# Minibinder mutations at the interface with a putative restriction endonuclease

The target is a putative restriction endonuclease domain-containing protein from Bacilli.

Target sequence: MSTPQFDRKLSYSDYLLWDDEERIEIIDGIPYNMSPAPSTKHQQVSMNLSFQLMNFFKERNCQVFAAPFDVRLFSKGKKNDEVFNVVQPDISVICDTNKLDDQGCIGSPDFIIEILSPSSVKMDKIVKRNLYEKANVKEYWIVDILNKLIEVYYLDSKNQYGKPLFFTIEDDIKSYFFGGLEINLKEIF

Starting minibinder: SEEKKRELVREIRKLKNLKELLKLMRENREYFGGLAEEVTEAYEKGQLTPLQLGYKIASHMRGRGYFESEEEFAEIFKKIHKLFKEAMQ

A model of the two together, with the target as the first chain:
């Protein structure tokens, strides 16, 4: 019952003053520690996935970014002290250059991928899933290294994520919004 | 008073550990209310991380005009966060 209350939301202005060794994300004005340094396997999966994505997107007007890379959700037209959602997705795909400035992404990437670590399951499967849906991120993938599967969400015609699709190493993964995108899962895991 | 709020900020800079912080807060209940108890409960139940516990106290102070600048808020936030981190070690 007694969930602790916070008096004021933490903003992107506060984020810019943060100079601790520990990196943070801000979700609805609440700070979160980022996961510990990624494991070797996390980095291998991230690099393998990024390689295939960059290969696919090189002939399109989309750019692929790996963390660290700041994404300021709900930020277009707002001052820094009015931005309460700052995240660093493992991989971001942005197809509108007007969303890019020197500091990262203004608004929502078109496609986000989060790669699970043991400490990030609730964050990625619940908190960020709901956040990215509200931000109208068109497609969201959760990569589960332990179980070697990918959970896929995409926006429907009502801008809502439906039930996820699941892909294992034996499946061909298909993007809903990026026709022709095929990820070779045997080369990821 | 405003003088007392400024004194409390200066005292927090000098603190060496979490026990001293909680004592300071309990001794100054007019300014912190039941926050020491709320934070202790959240800490013992694992409801908030050290970062969030530090933020809860620092945001309370910011909302009540303790700080002369956002830089001072950030400084005190980091100090309090450190006290919680060290206590959980």
């Amino acid at each position: 019952m007694s969930t602790p209350q916070f008096d004021r939301k933490l903003s992107y202005s506060d984020y810019l003053l943060w100079d601790d060794e520990e990196r943070i994300e801000i979700i609805d004005g609440i700070p979160y520690n980022m996961s510990p340094a990624p494991s070797t396997k996390h980095q291998q999966v991230s690099m393998n996935l990024s390689f295939q994505l960059m290969n696919f997107f090189k002939e399109r007007n989309c750019q692929v970014f790996a963390a660290p890379f700041d994404v300021r959700l709900f930020s277009k037209g707002k001052k820094n002290d009015e931005v309460f959602n700052v995240v660093q997705p493992d991989i971001s795909v942005i197809c509108d250059t007007n969303k890019l400035d020197d500091q990262g992404c203004i608004g929502s990437p078109d496609f986000i991928i989060e790669i699970l670590s043991p400490s990030s399951v609730k964050m990625d499967k619940i908190v960020k899933r709901n956040l990215y849906e509200k931000a109208n991120v068109k497609e969201y993938w959760i990569v589960d290294i332990l179980n070697k599967l990918i959970e896929v969400y995409y926006l429907d015609s009502k801008n809502q994520y439906g039930k996820p699709l699941f892909f294992t190493i034996e499946d061909d993964i298909k993007s809903y919004f990026f026709g022709g995108l095929e990820i070779n899962l045997k080369e990821i895991f | 008073s405003e003088e007392k709020k400024r004194e409390l900020v200066r005292e927090i800079r000098k603190l060496k550990n979490l026990k001293e912080l909680l004592k300071l807060m309990r001794e100054n209940r007019e300014y912190f209310g039941g926050l020491a108890e709320e934070v202790t409960e959240a800490y013992e139940k694992g409801q908030l991380t050290p970062l969030q516990l530090g933020y809860k106290i620092a945001s309370h102070m910011r909302g009540r005009g303790y700080f002369e600048s956002e830089e001072e808020f950030a400084e005190i936030f980091k100090k309090i966060h450190k006290l919680f981190k060290e206590a959980m070690q």

All structures and binding effects described here are predicted by computation, and none has been measured.

## Binder helices 4 and 5 and a nearby loop

The first variant combines G63A in helix 4 with H81Y in helix 5. Gly63 only grazes target Arg8, while His81 rests against target Trp18. The modelled interface improves greatly, and this variant becomes the current lead. Tyr81 keeps the tryptophan contact, packs against target Glu22 and hydrogen-bonds to target Glu22 and Asn33, while binder Lys82 gains a salt bridge to target Asp20. Ala63 makes little contact but may steady its helix. This variant alone cannot divide the credit.

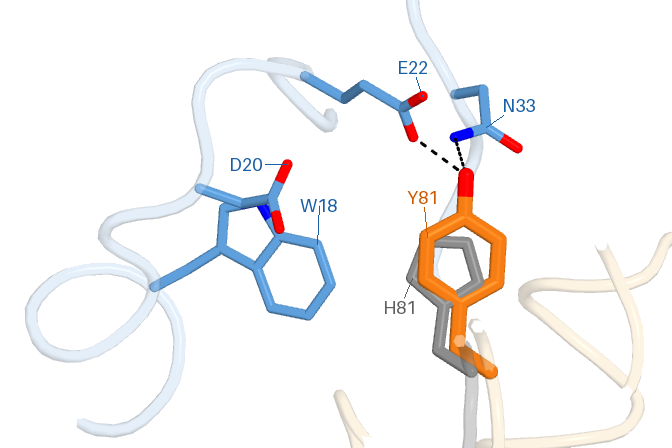
H81Y with target Trp18, Asp20, Glu22 and Asn33, showing the old side chain in gray, the new one in orange and target residues in blue. Dashes in these pictures mark polar contacts in a single prediction; the discussion ignores those that don't recur across predictions.

E71Q removes a charge from helix 5, where Glu71 brushes target Leu17. The mutation is predicted to be tolerated, without benefit, and is not kept. Gln71 is equally peripheral, which probably explains the indifference.

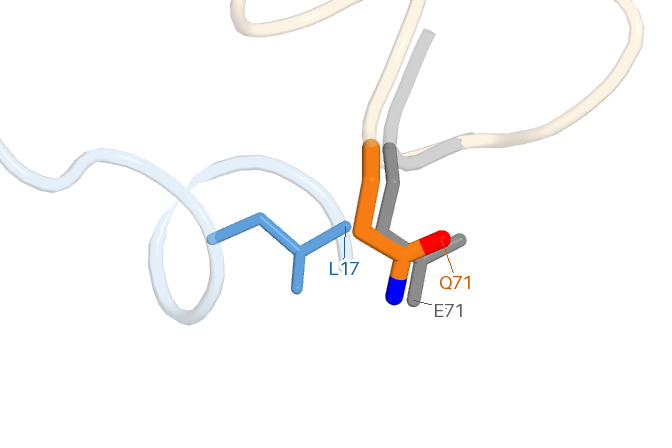
E71Q beside target Leu17.

L48M alters a loop residue lying against target Pro4 and Phe6. The variant performs about as well in silico as the current lead, which stands. Met48 touches only Pro4, but binder Gln52 picks up Phe6, perhaps compensating.

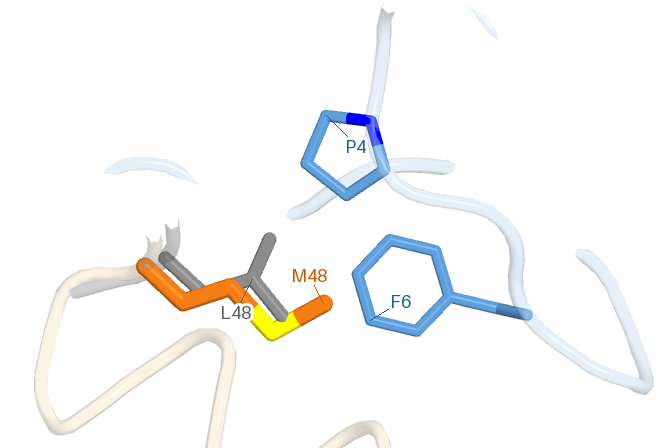
L48M with target Pro4 and Phe6.

## The surface around target Leu10 and Trp18

L51S and R62F arrive together in helix 4. Leu51 nestles among target Trp18, Ile24, Pro31, Tyr32 and Asn33; Arg62 forms a salt bridge with target Asp14 and lies against the like-charged target Arg8. By the model, the variant is far less likely to bind, and it is discarded. No reliable bound arrangement emerges. Serine plausibly leaves a hydrophobic site unfilled, and phenylalanine cannot form the salt bridge, but the effects are not separable.

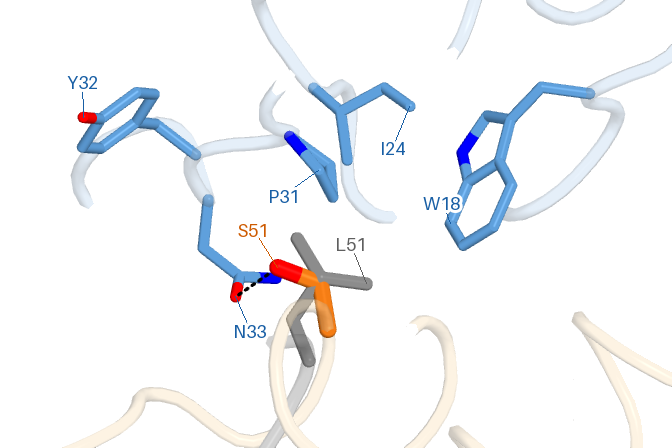
L51S with target Trp18, Ile24, Pro31, Tyr32 and Asn33.

L51F changes the same leucine, accompanied by Y81Q, which replaces the ring contacting target Trp18, Glu22 and Asn33. The pair is predicted to be severely damaging and is dropped. Again the binder cannot be placed with confidence. Phenylalanine may crowd the leucine's site, glutamine may lack the necessary flat surface, or both.

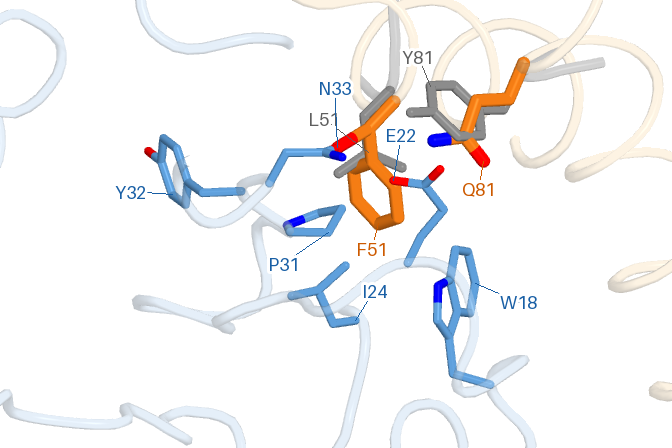
L51F and Y81Q with target Trp18, Glu22, Ile24, Pro31, Tyr32 and Asn33.

A74I enlarges a helix 5 residue that scarcely reaches target Leu17. This variant outperforms the current lead in silico and replaces it. Ile74 packs against target Asp14 and Leu17, suggesting that it fills space alanine leaves empty. Elsewhere, binder Gln52 and Phe77 gain contacts with target Phe6 and Pro31, respectively, while binder Lys82 loses its salt bridge.

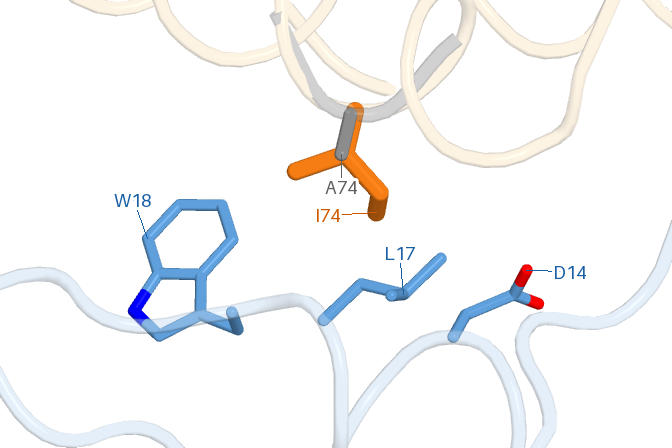
A74I with target Asp14, Leu17 and Trp18.

The next variant carries Y55V and R64Y, both in helix 4. Tyr55 lies against target Phe6, Leu10 and Pro31 and hydrogen-bonds to the target backbone at Arg8 and Leu10; Arg64 pairs with target Asp7. The modelled interface deteriorates sharply, and neither mutation is retained. Val55 keeps only the Leu10 and Pro31 packing, Tyr64 finds no stable partner, and other binder contacts with target Pro4, Gln5 and Phe6 disappear. Losing the ring at 55 may loosen this whole stretch, although R64Y could contribute.

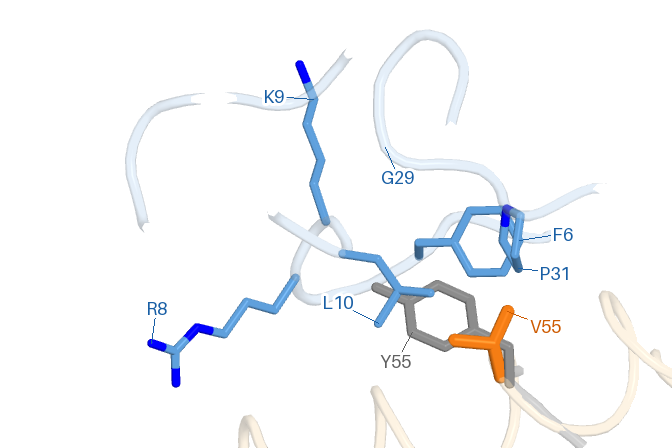
Y55V with target Phe6, Arg8, Lys9, Leu10, Gly29 and Pro31.

F73W expands a helix 5 ring that contacts target Leu10 and Asp14. The variant underperforms in silico, so Phe73 stays. Trp73 preserves both contacts and adds a hydrogen bond to Asp14, while binder Phe77 parts from target Pro31. These contacts do not clearly explain the decline; the larger ring may fit less comfortably.

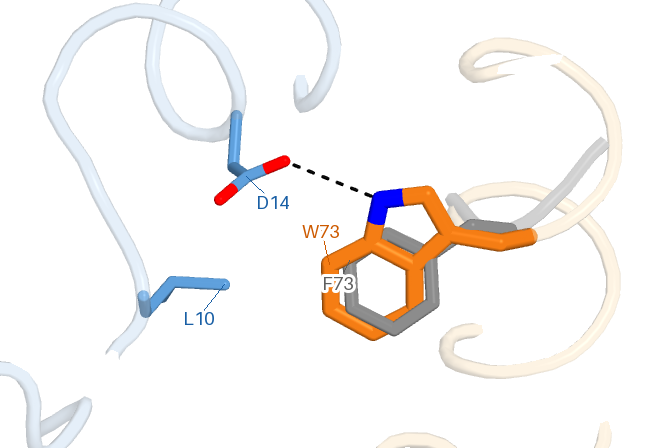
F73W with target Leu10 and Asp14.

Y81H restores the original histidine where tyrosine spans target Trp18, Glu22 and Asn33. The reversion is predicted to be damaging and is rejected. His81 merely skims Trp18 and Glu22, and both hydrogen bonds vanish. Because Ala63 remains, this comparison shows that Tyr81 contributes in its own right, probably through its reach and hydroxyl group.

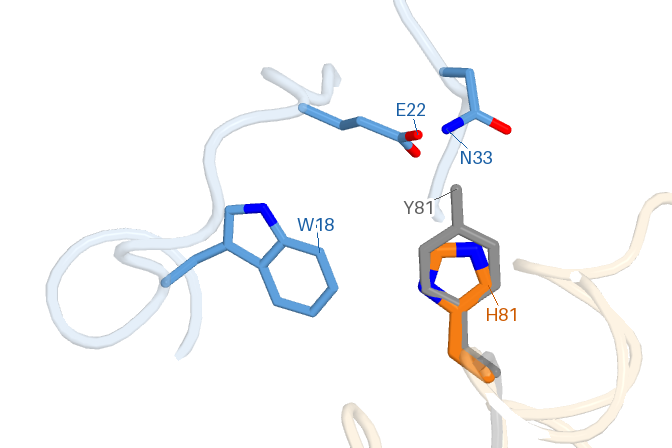
Y81H with target Trp18, Glu22 and Asn33.

## Around target Asp7, Asp14 and Glu22

R64P replaces the helix 4 arginine that forms a salt bridge with target Asp7. The modelled interface holds roughly level, and the current lead is unchanged. Pro64 makes no lasting target contact, but binder His60 now hydrogen-bonds to Asp7, possibly standing in for the arginine.

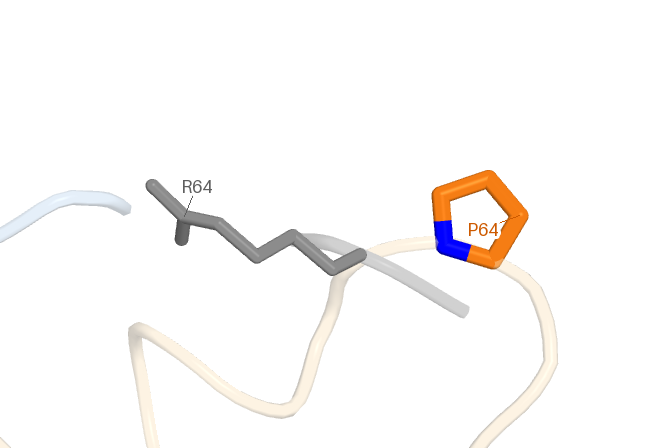
R64P, with the old binder superimposed on the new pose and no target residue near enough to draw.

In helix 5, E70H replaces a glutamate that sits near the similarly charged target Asp14. By the model, the variant is about as likely to bind as before, and it is not adopted. His70 removes the charge conflict and meets target Leu17, while binder Gln52 loses target Phe6. These changes may cancel, or the repulsion may simply be weak.

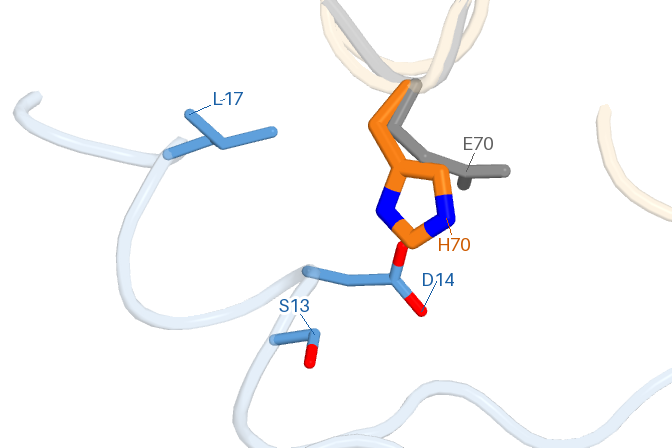
E70H with target Ser13, Asp14 and Leu17.

Y81N puts a short amide in place of the ring that engages target Trp18, Glu22 and Asn33. The modelled interface deteriorates, and tyrosine is retained. Asn81 hardly reaches Trp18 or Glu22, and new packing of binder Lys85 against Glu22 does not make up the loss. As with histidine, polarity without sufficient length appears inadequate.

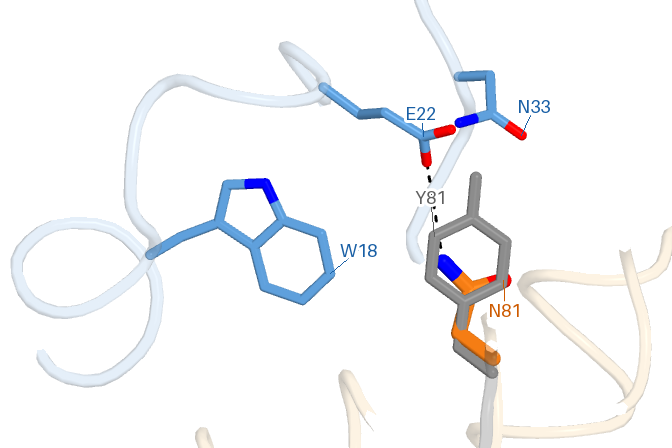
Y81N with target Trp18, Glu22 and Asn33.

H60V changes a helix 4 residue in marginal contact with target Asp7. The variant underperforms in silico and is set aside. Val60 is just as marginal, but binder Arg64 loses its salt bridge to Asp7, and unlike in R64P, no hydrogen bond replaces it. That loss, or valine's low helix propensity, may be responsible.

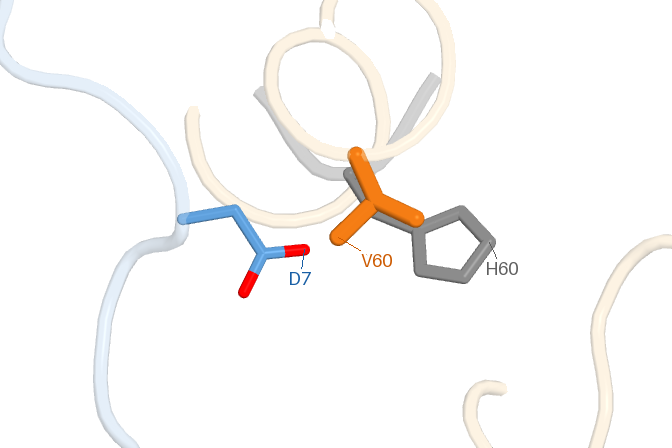
H60V beside target Asp7.

## Helix 4 along the target's N-terminal loop

Y55F removes the hydroxyl from the tyrosine that packs among target Phe6, Leu10 and Pro31 and hydrogen-bonds to the target backbone. The mutation is predicted to be advantageous and joins the current lead. Phe55 gives up the hydrogen bonds but keeps the packing and adds target Lys9. Binder Ser59 now meets target Arg8, and binder Arg62 no longer sits close to that like charge. The ring seems to be what matters; the hydroxyl's bonds may not repay the cost of removing it from water.

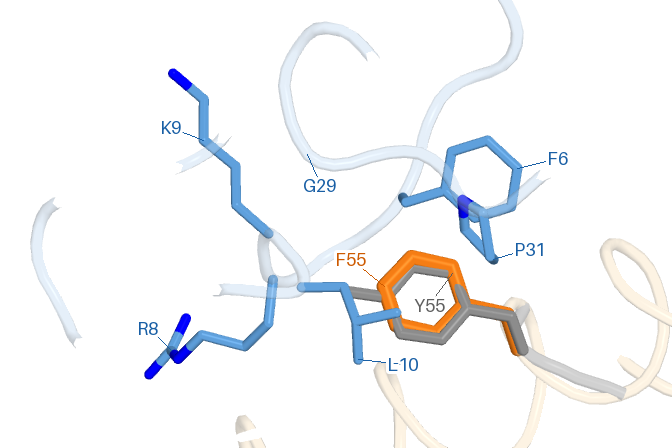
Y55F with target Phe6, Arg8, Lys9, Leu10, Gly29 and Pro31.

H60Y places a larger ring where histidine grazes target Asp7. It is predicted to be tolerated, with no clear gain, and is not carried forward. Tyr60 packs against Asp7 and, unlike valine, leaves the binder's Arg64 salt bridge intact. The additional packing apparently counts for little.

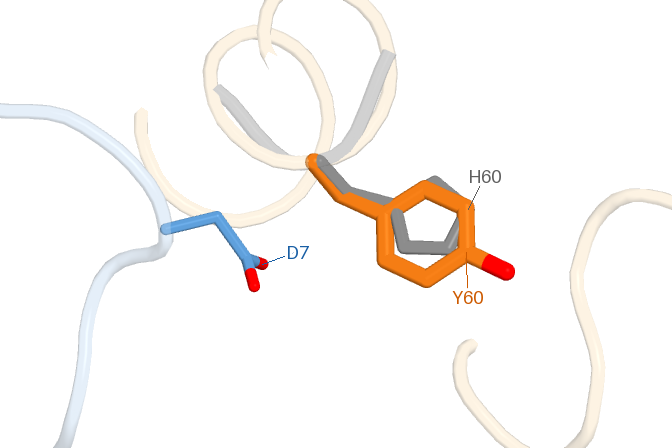
H60Y beside target Asp7.

L51I is paired with F55W. In the current lead, Leu51 contacts target Trp18, Pro31, Tyr32 and Asn33, and Phe55 contacts target Phe6, Lys9, Leu10 and Pro31. By the model, this variant is less likely to bind, and it is dropped. Both new residues keep those partners, and Trp55 adds packing and a backbone hydrogen bond at target Arg8. However, binder Gln52 and Glu71 lose target Phe6 and Leu17, respectively. Either altered branching or added bulk may shift how the helices sit.

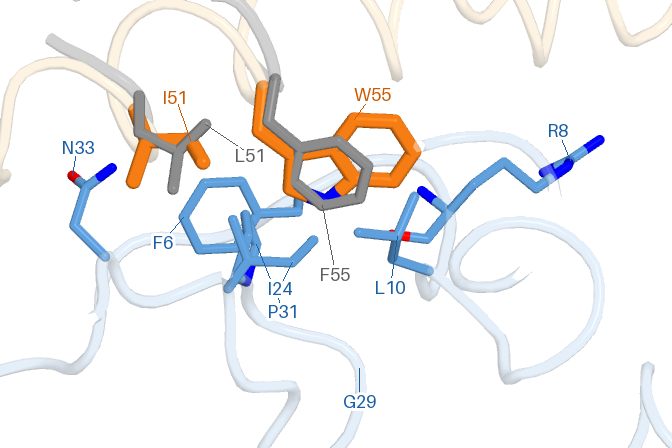
L51I and F55W with target Phe6, Arg8, Leu10, Ile24, Gly29, Pro31 and Asn33.

## The interface as a whole

The best design carries Y55F, G63A, A74I and H81Y. It far outperforms the starting minibinder in silico, and its interface is predicted with confidence.

Final sequence: SEEKKRELVREIRKLKNLKELLKLMRENREYFGGLAEEVTEAYEKGQLTPLQLGFKIASHMRARGYFESEEEFIEIFKKIYKLFKEAMQ

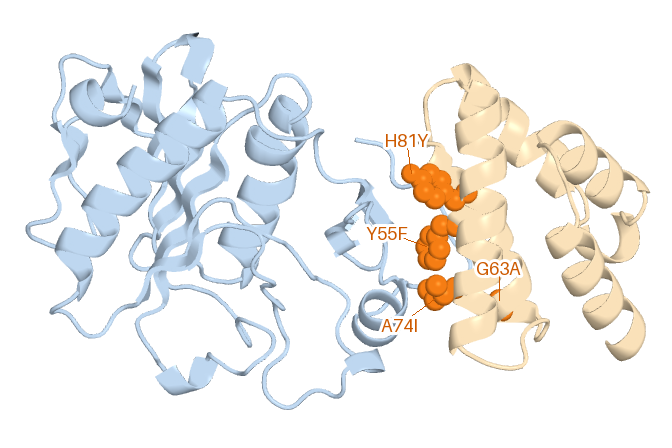
The final complex, with the target in pale blue, the binder in pale orange and side chains that differ from the start as orange spheres.

The predictions favor a binder whose helices 4 and 5 cover target Phe6, Leu10, Leu17, Trp18 and Pro31 with closely fitting hydrophobic side chains. On the binder, that means phenylalanine at 55 and 73, isoleucine at 74, and a tyrosine at 81 that both rests on target Trp18 and hydrogen-bonds to target Glu22 and Asn33. Leucine appears preferable at 51, although it is only ever replaced alongside another mutation. Binder Phe77, never varied, completes this surface, and binder Arg62, Arg64, Lys78 and Lys85 pair with the surrounding acidic target residues.

Binder positions 48, 64, 70 and 71 accept the single mutations tried without predicted gain. The predictions disfavor shorter side chains at 81, valine at 60 and tryptophan at 73, as well as the paired mutations that shrink or enlarge the ring at 55. On this target, they appear to reward side-chain fit more consistently than additional hydrogen bonds.